Redesigning a nanobody against a YceI-like protein

The target was a lipid/polyisoprenoid-binding YceI-like domain-containing protein from Campylobacterota.

Target sequence: MKKIVVTALSIASLFASECSVQNLTWTAYKTPLKLGVTGSFDKIAFTQGKQCLEGAKVTINKHSVNTKNPGRDRTLDQFFFSLLKGDIVAKILKVHEKRLDVAITLNGITKTVPFTYTKDGNLIQAKGVIDIFDFQGNKALASIAKACFDKHQGKTWNDVTLTFEIAQ

Starting nanobody, numbered sequentially: EVKLVESGGGLVQPGGSLRLSCAASGSVSDFLFIGWYRQTPGKQRDLVADIIGDDLKDYGDSVKGRFTISRDNTKNTVYLQMNSLKPEDTAVYYCYGEISIGGVYWGQGTQVTVSS

Modelled complex:
């Protein structure tokens, strides 16, 4: 999977490694057994924050959805992402000992979402959960649920698991 | 084409107040991020404040509690109210906005000088 990373480079910094975001994924759920569907986006712009984290932000082209299934990607774009107002952004507002407070804009609505995170050497791994209804995504969720109704046994869940990694 | 034009900079005594304006040629409600950075000579631009999405405001640590960002959609203008100004607030202040990936816009900057 190719990831487009837009990074502001400084040639003057040989001792400060460039921070990057990687493995930015969402997992949505379908069927009564709550089976996961995982995807990402092909077009993501990342700006690192102070000491990599605080103030770090991403801007995501919502139409670049990629679940490694082109037919599903077209269906998701047509029946879910195209119904959302605006593109998707996130910014780390505050770094706590085991939690990040992350502003997420989805469907033109911005909420602060807690992410738990761990640090293993140069790798920070974060996980959070959103509820599409908190972003007034009822219409978009109903649309994709209807478009996939027969194939998904009639159940499309409103919670979405978000994960990302930041490499230093 | 989006243009951002700052105004309101100038010389002010420590403890004083100043209000910066950033007029946009498009709707300020369409920006994913819109706000202010500042730069002193030889340093990178630092975040002062921005508005994220519809209404979430974020501030740099050194200005929190003293500066207030706001947006007037009817005038397509973003404001930075700067109170309790200190000599270390002396910088060129830039309005910035981001509409999409690759759609980042900067103003030309306005000088703020805080000096006795």
């Amino acid at each position: 999977m190719k990831k487009i990373v837009v990074t502001a480079l400084s040639i003057a910094s040989l001792f400060a490694s460039e921070c990057s975001v990687q493995n930015l994924t969402w997992t949505a759920y379908k069927t009564p057994l709550k089976l996961g569907v995982t995807g990402s986006f092909d077009k993501i712009a990342f700006t690192q924050g102070k000491q990599c984290l605080e103030g770090a932000k991403v801007t995501i082209n919502k139409h670049s959805v990629n679940t490694k299934n082109p037919g599903r990607d077209r269906t998701l774009d047509q029946f879910f992402f195209s119904l959302l107002k605006g593109d998707i952004v996130a910014k780390i507002l505050k770094v706590h000992e085991k939690r990040l407070d992350v502003a997420i804009t989805l469907n033109g609505i911005t909420k602060t979402v807690p992410f738990t995170y761990t640090k293993d050497g140069n790798l920070i791994q974060a996980k959070g959960v959103i509820d599409i209804f908190d972003f007034q995504g009822n219409k978009a969720l109903a649309s994709i649920a209807k478009a996939c109704f027969d194939k998904h046994q009639g159940k499309t869940w409103n919670d979405v698991t978000l994960t990302f990694e930041i490499a230093q | 084409e989006v243009k951002l034009v700052e105004s309101g900079g100038g010389l002010v005594q420590p403890g004083g107040s100043l209000r910066l304006s950033c007029a946009a040629s498009g709707s300020v409600s369409d920006f994913l991020f819109i706000g202010w950075y500042r730069q002193t000579p030889g340093k990178q631009r630092d975040l002062v404040a921005d508005i994220i999405g519809d209404d979430l405001k974020d501030y740099g640590d050194s200005v929190k509690g003293r500066f207030t960002i706001s947006r007037d959609n009817t005038k397509n203008t973003v404001y930075l109210q700067m109170n309790s100004l200190k000599p270390e607030d002396t910088a060129v202040y830039y309005c910035y906005g981001e509409i999409s990936i690759g759609g980042v816009y900067w103003g030309q900057g306005t000088q703020v000088t805080v000096s006795s």

All structures and binding effects were computed, not measured.

I52F, D54Y and L56I, all in CDR2, made the first design much less likely to bind, by the model. I52 had packed against target K91 and A103, D54 had hydrogen-bonded to target T110, and L56 had rested on target L93, A103 and T110. No reliable complex emerged, perhaps because the new rings crowded this patch. The starting nanobody remained the baseline.

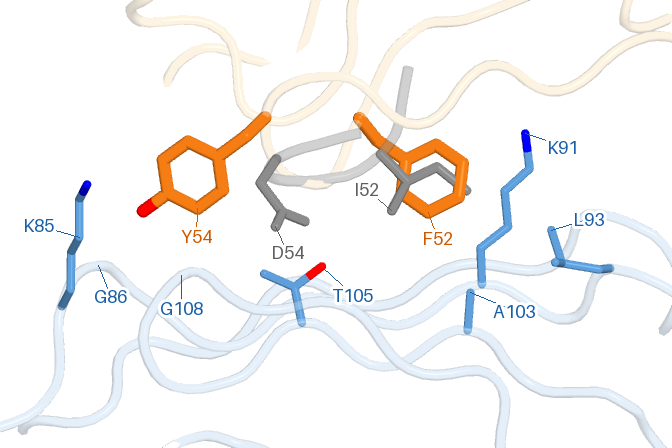
I52F and D54Y near target K91, A103 and G108, with old side chains gray, new ones orange and target residues blue. Dashes in these pictures mark polar contacts in a single prediction; only those that persist from model to model count as bonds in the text.

With D50G, L56K and Y96R, predicted binding became far less likely, and the changes were dropped. In CDR2, glycine could not keep D50's salt bridge to target K91, and lysine brought charge to a largely nonpolar contact. Y96 in CDR3 had only grazed target K57. The model found no convincing arrangement.

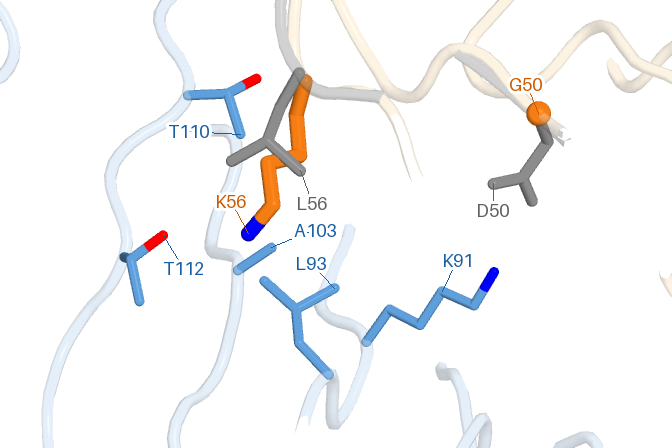
L56K and D50G overlaid on the earlier pose, near target K91, L93 and A103.

D58N with E98H also left the nanobody much less likely to bind in the model. D58 in CDR2 had paired with target K91, while E98 in CDR3 had paired with target K57 and hydrogen-bonded to target T59. Removing these negative charges beside lysines may explain why the design never settled into a dependable position.

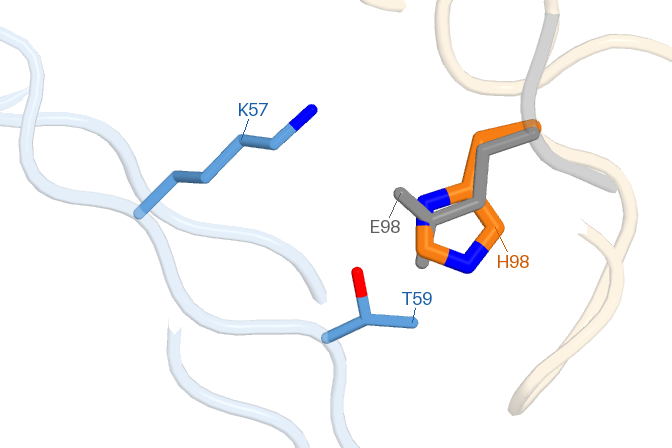
E98H overlaid on the earlier pose, beside target K57 and T59.

The model rated F33D with D58W far less likely to bind. The F33 ring in CDR1 had lain against target K57, V89 and K91. Aspartate offered little nonpolar surface in its place, and tryptophan could not reproduce D58's salt bridge. The binding mode became uncertain, and the baseline stayed.

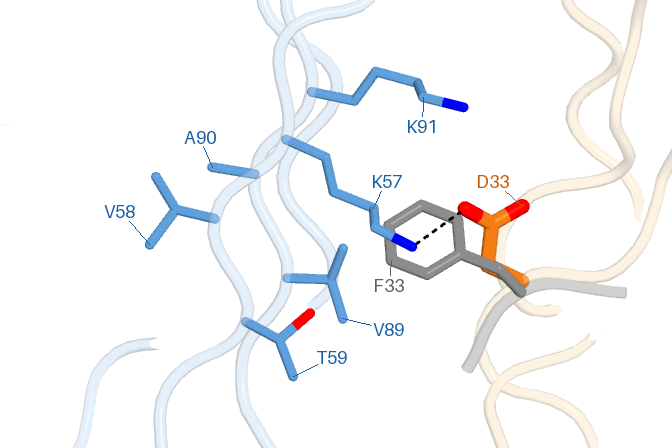
F33D among target K57, V89 and K91.

E98W and I101D, both in CDR3, sharply lowered the predicted likelihood of binding. I101 had nestled against target K43, I44, A45, T59, I60 and N61. Burying a charge there could have been costly, as could exchanging E98's polar contacts for a bulky ring, but no trustworthy structure distinguished these explanations.

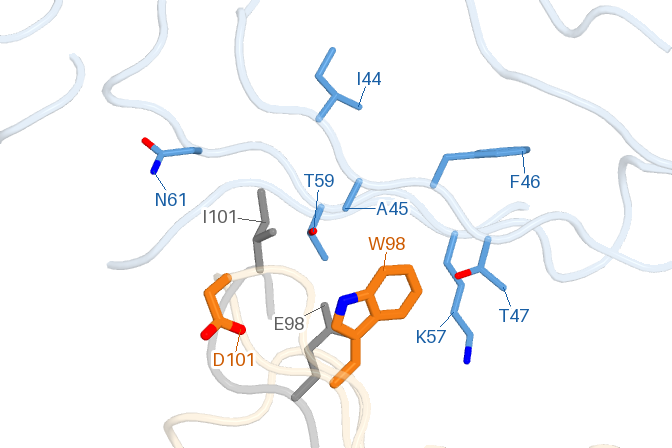
I101D and E98W near target A45, K57, T59 and N61.

The design with L56F and I101V was more likely to bind, by the model, and became the baseline. Both positions kept their partners. Phenylalanine may have covered target L93, A103 and T110 more fully, while valine preserved CDR3's branched, nonpolar contact. Elsewhere, binder L32 reached target D87, and binder D54 traded its hydrogen bonds to target T110 for a salt bridge with target K85 and a backbone hydrogen bond with target G108. Neither change was tested alone.

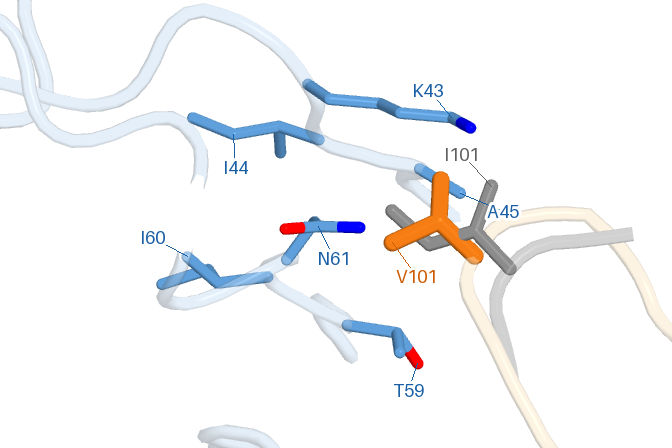
I101V among target K43, A45, T59 and N61.

Adding L32V and D50L made binding more likely again in the model, and both were carried forward. In CDR1, V32 still touched target V89 but no longer target D87, which binder S100 now hydrogen-bonded. L50 replaced a salt bridge with packing against target K91, whose side chain has a long nonpolar stem. Binder Y96 settled against target K57 as binder E98 lost its salt bridge there, and a like-charge encounter between binder D61 and target E54 disappeared. These mixed exchanges did not single out a cause.

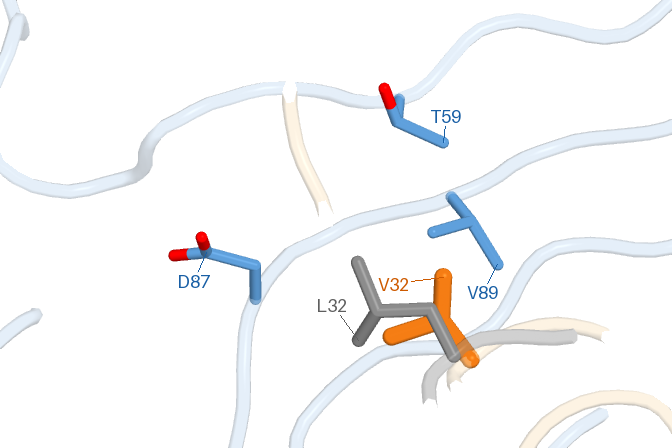
L32V near target T59, D87 and V89.

F56M with D58N gave a design the model considered much less likely to bind, so it was set aside. A flexible chain replaced the ring on target L93, and an amide replaced the charge facing target K91. Either could have explained the lack of a well-defined complex.

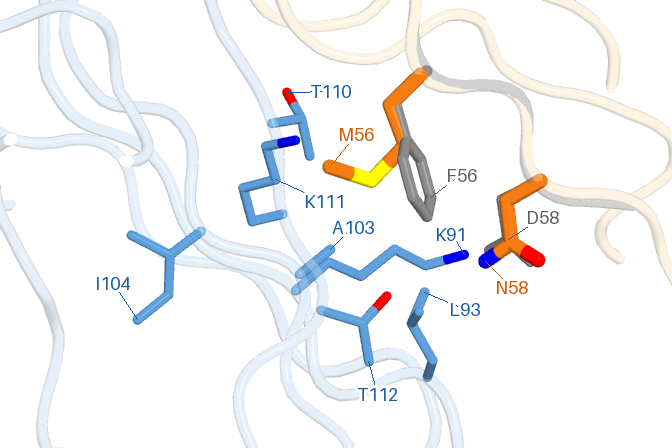
F56M and D58N overlaid on the earlier pose, near target K91, L93 and T110.

For G53Y with Y96R, the computed likelihood of binding fell steeply. G53 in CDR2 had skimmed target T105, G108 and T110, possibly leaving no room for tyrosine. Arginine replaced the ring against target K57 with a like charge. The placement was unreliable, and neither change was kept.

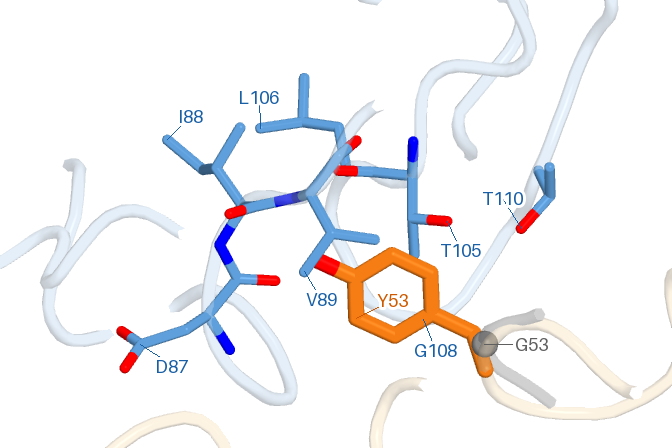
G53Y overlaid on the earlier pose, near target T105, G108 and T110.

Together, F56V, E98Q and G102D produced a design far less likely to bind, by the model. Q98 hydrogen-bonded to target T59, and D102 in CDR3 gained a salt bridge to target K43 where glycine had made little contact. However, V56 reached only target T110, losing L93 and A103. Binder D46 and D54 also lost their salt bridges to target K50 and K85. These losses apparently outweighed the new polar contacts, and the baseline stood.

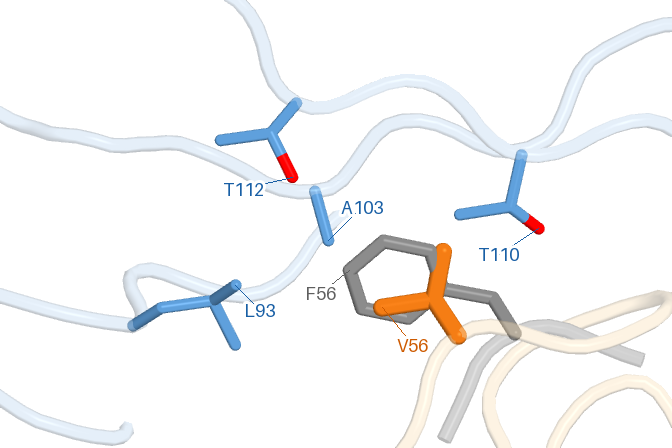
F56V near target L93, A103 and T110.

L50D, D54R and Y96R yielded a design that the model found more likely to bind, making it the baseline. The restored D50 formed salt bridges with target K57 and K91, and framework Y37 gained a hydrogen bond to target K57. R54 gave up the bridge to target K85 and only brushed target G108, binder I52 lost its backbone hydrogen bond to target T110, and R96 sat near the like-charged target K57. Better pairing of the lysines plausibly offset those costs, though no change was isolated.

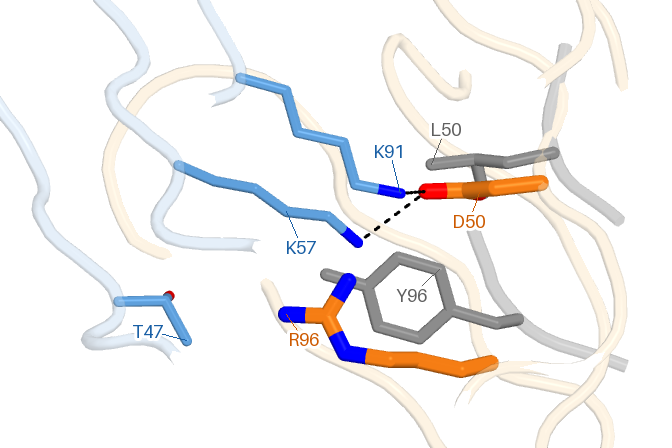
L50D and Y96R near target T47, K57 and K91.

D58G with S100D was much less likely to bind, according to the model. Glycine removed the side chain contacting target K91 and L93. In CDR3, aspartate replaced the serine hydrogen-bonded to target D87, probably setting acid against acid. No credible complex resulted.

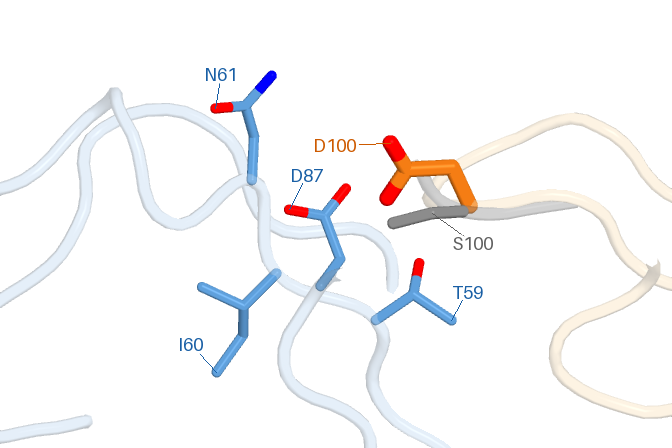
S100D overlaid on the earlier pose, near target N61 and D87.

Predicted binding was also far less likely with F33W and F56H. Tryptophan may have been too large for F33's place among target K57, T59, V89 and K91, and histidine too polar for target L93 and A103. Both were aromatic, yet the orientation became uncertain.

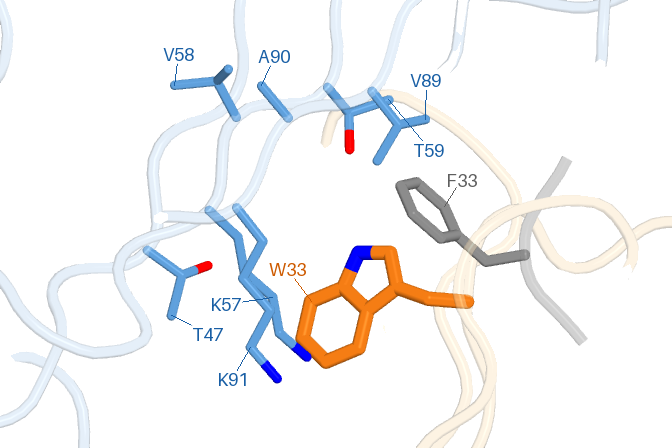
F33W among target K57, T59, V89 and K91.

Combining F33V and D50Y left the design much less likely to bind in the model. Valine offered less surface than F33, while tyrosine replaced D50's salt bridges with an uncharged ring. Both changes presumably disturbed the packing around target K57 and K91, though the model could not place the nanobody reliably.

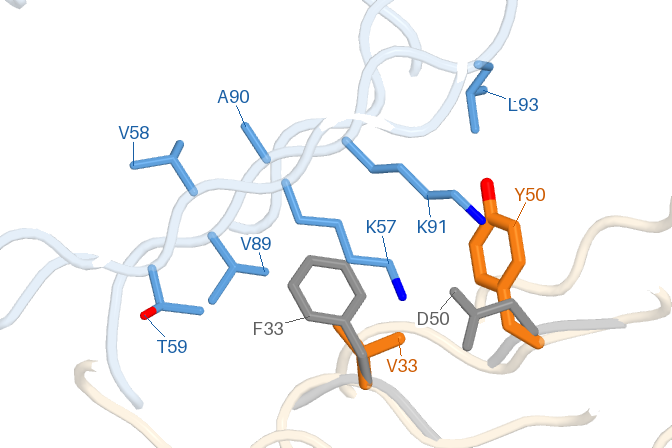
F33V and D50Y overlaid on the earlier pose, near target K57, V89 and K91.

D50K, G53E and D58N made binding far less likely, by the model, and were discarded. Both acids facing target K91 were gone, one replaced by a potentially repelling lysine, and glutamate added bulk near target T105 and T110. No dependable structure was obtained.

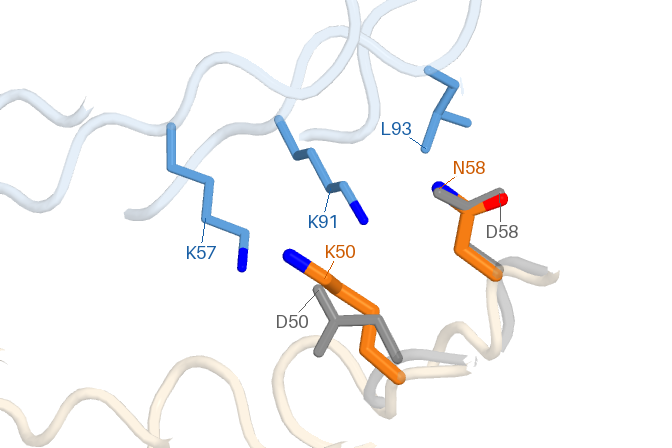
D50K and D58N overlaid on the earlier pose, near target K57, K91 and L93.

The best design overall differed from the start by L32V, D54R, L56F, Y96R and I101V. It was much more likely to bind, by the model, and its interface was confidently predicted.

Final sequence: EVKLVESGGGLVQPGGSLRLSCAASGSVSDFVFIGWYRQTPGKQRDLVADIIGRDFKDYGDSVKGRFTISRDNTKNTVYLQMNSLKPEDTAVYYCRGEISVGGVYWGQGTQVTVSS

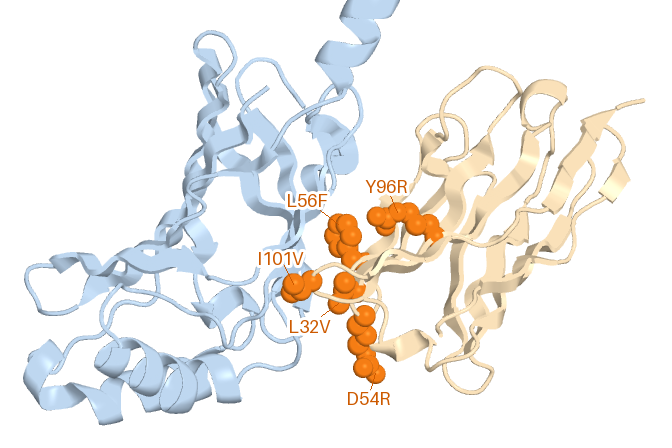
The final complex, with the target pale blue, the binder pale orange and side chains differing from the start as orange spheres.

The predictions favored a binder that met this target's exposed strands with well-fitted nonpolar side chains and its lysines with acids. Binder F33 and V32 covered target V89, I52 packed on target K91, F56 covered target L93, A103 and T110, and the compact V101 lay against target T59, I60 and N61. Binder D50 and D58 paired with target K91, although leucine was tolerated at 50. Framework D46 and D61 met target K50 and K94, and the small, neutral S100 suited target D87.

The model disfavored designs that removed binder D58 or E98, replaced F33, enlarged G53, shrank or charged position 56, or put an acid at 100 or 101. Because changes always came in groups, these cautions remained inferences: Y96R appeared in both rejected designs and the best one.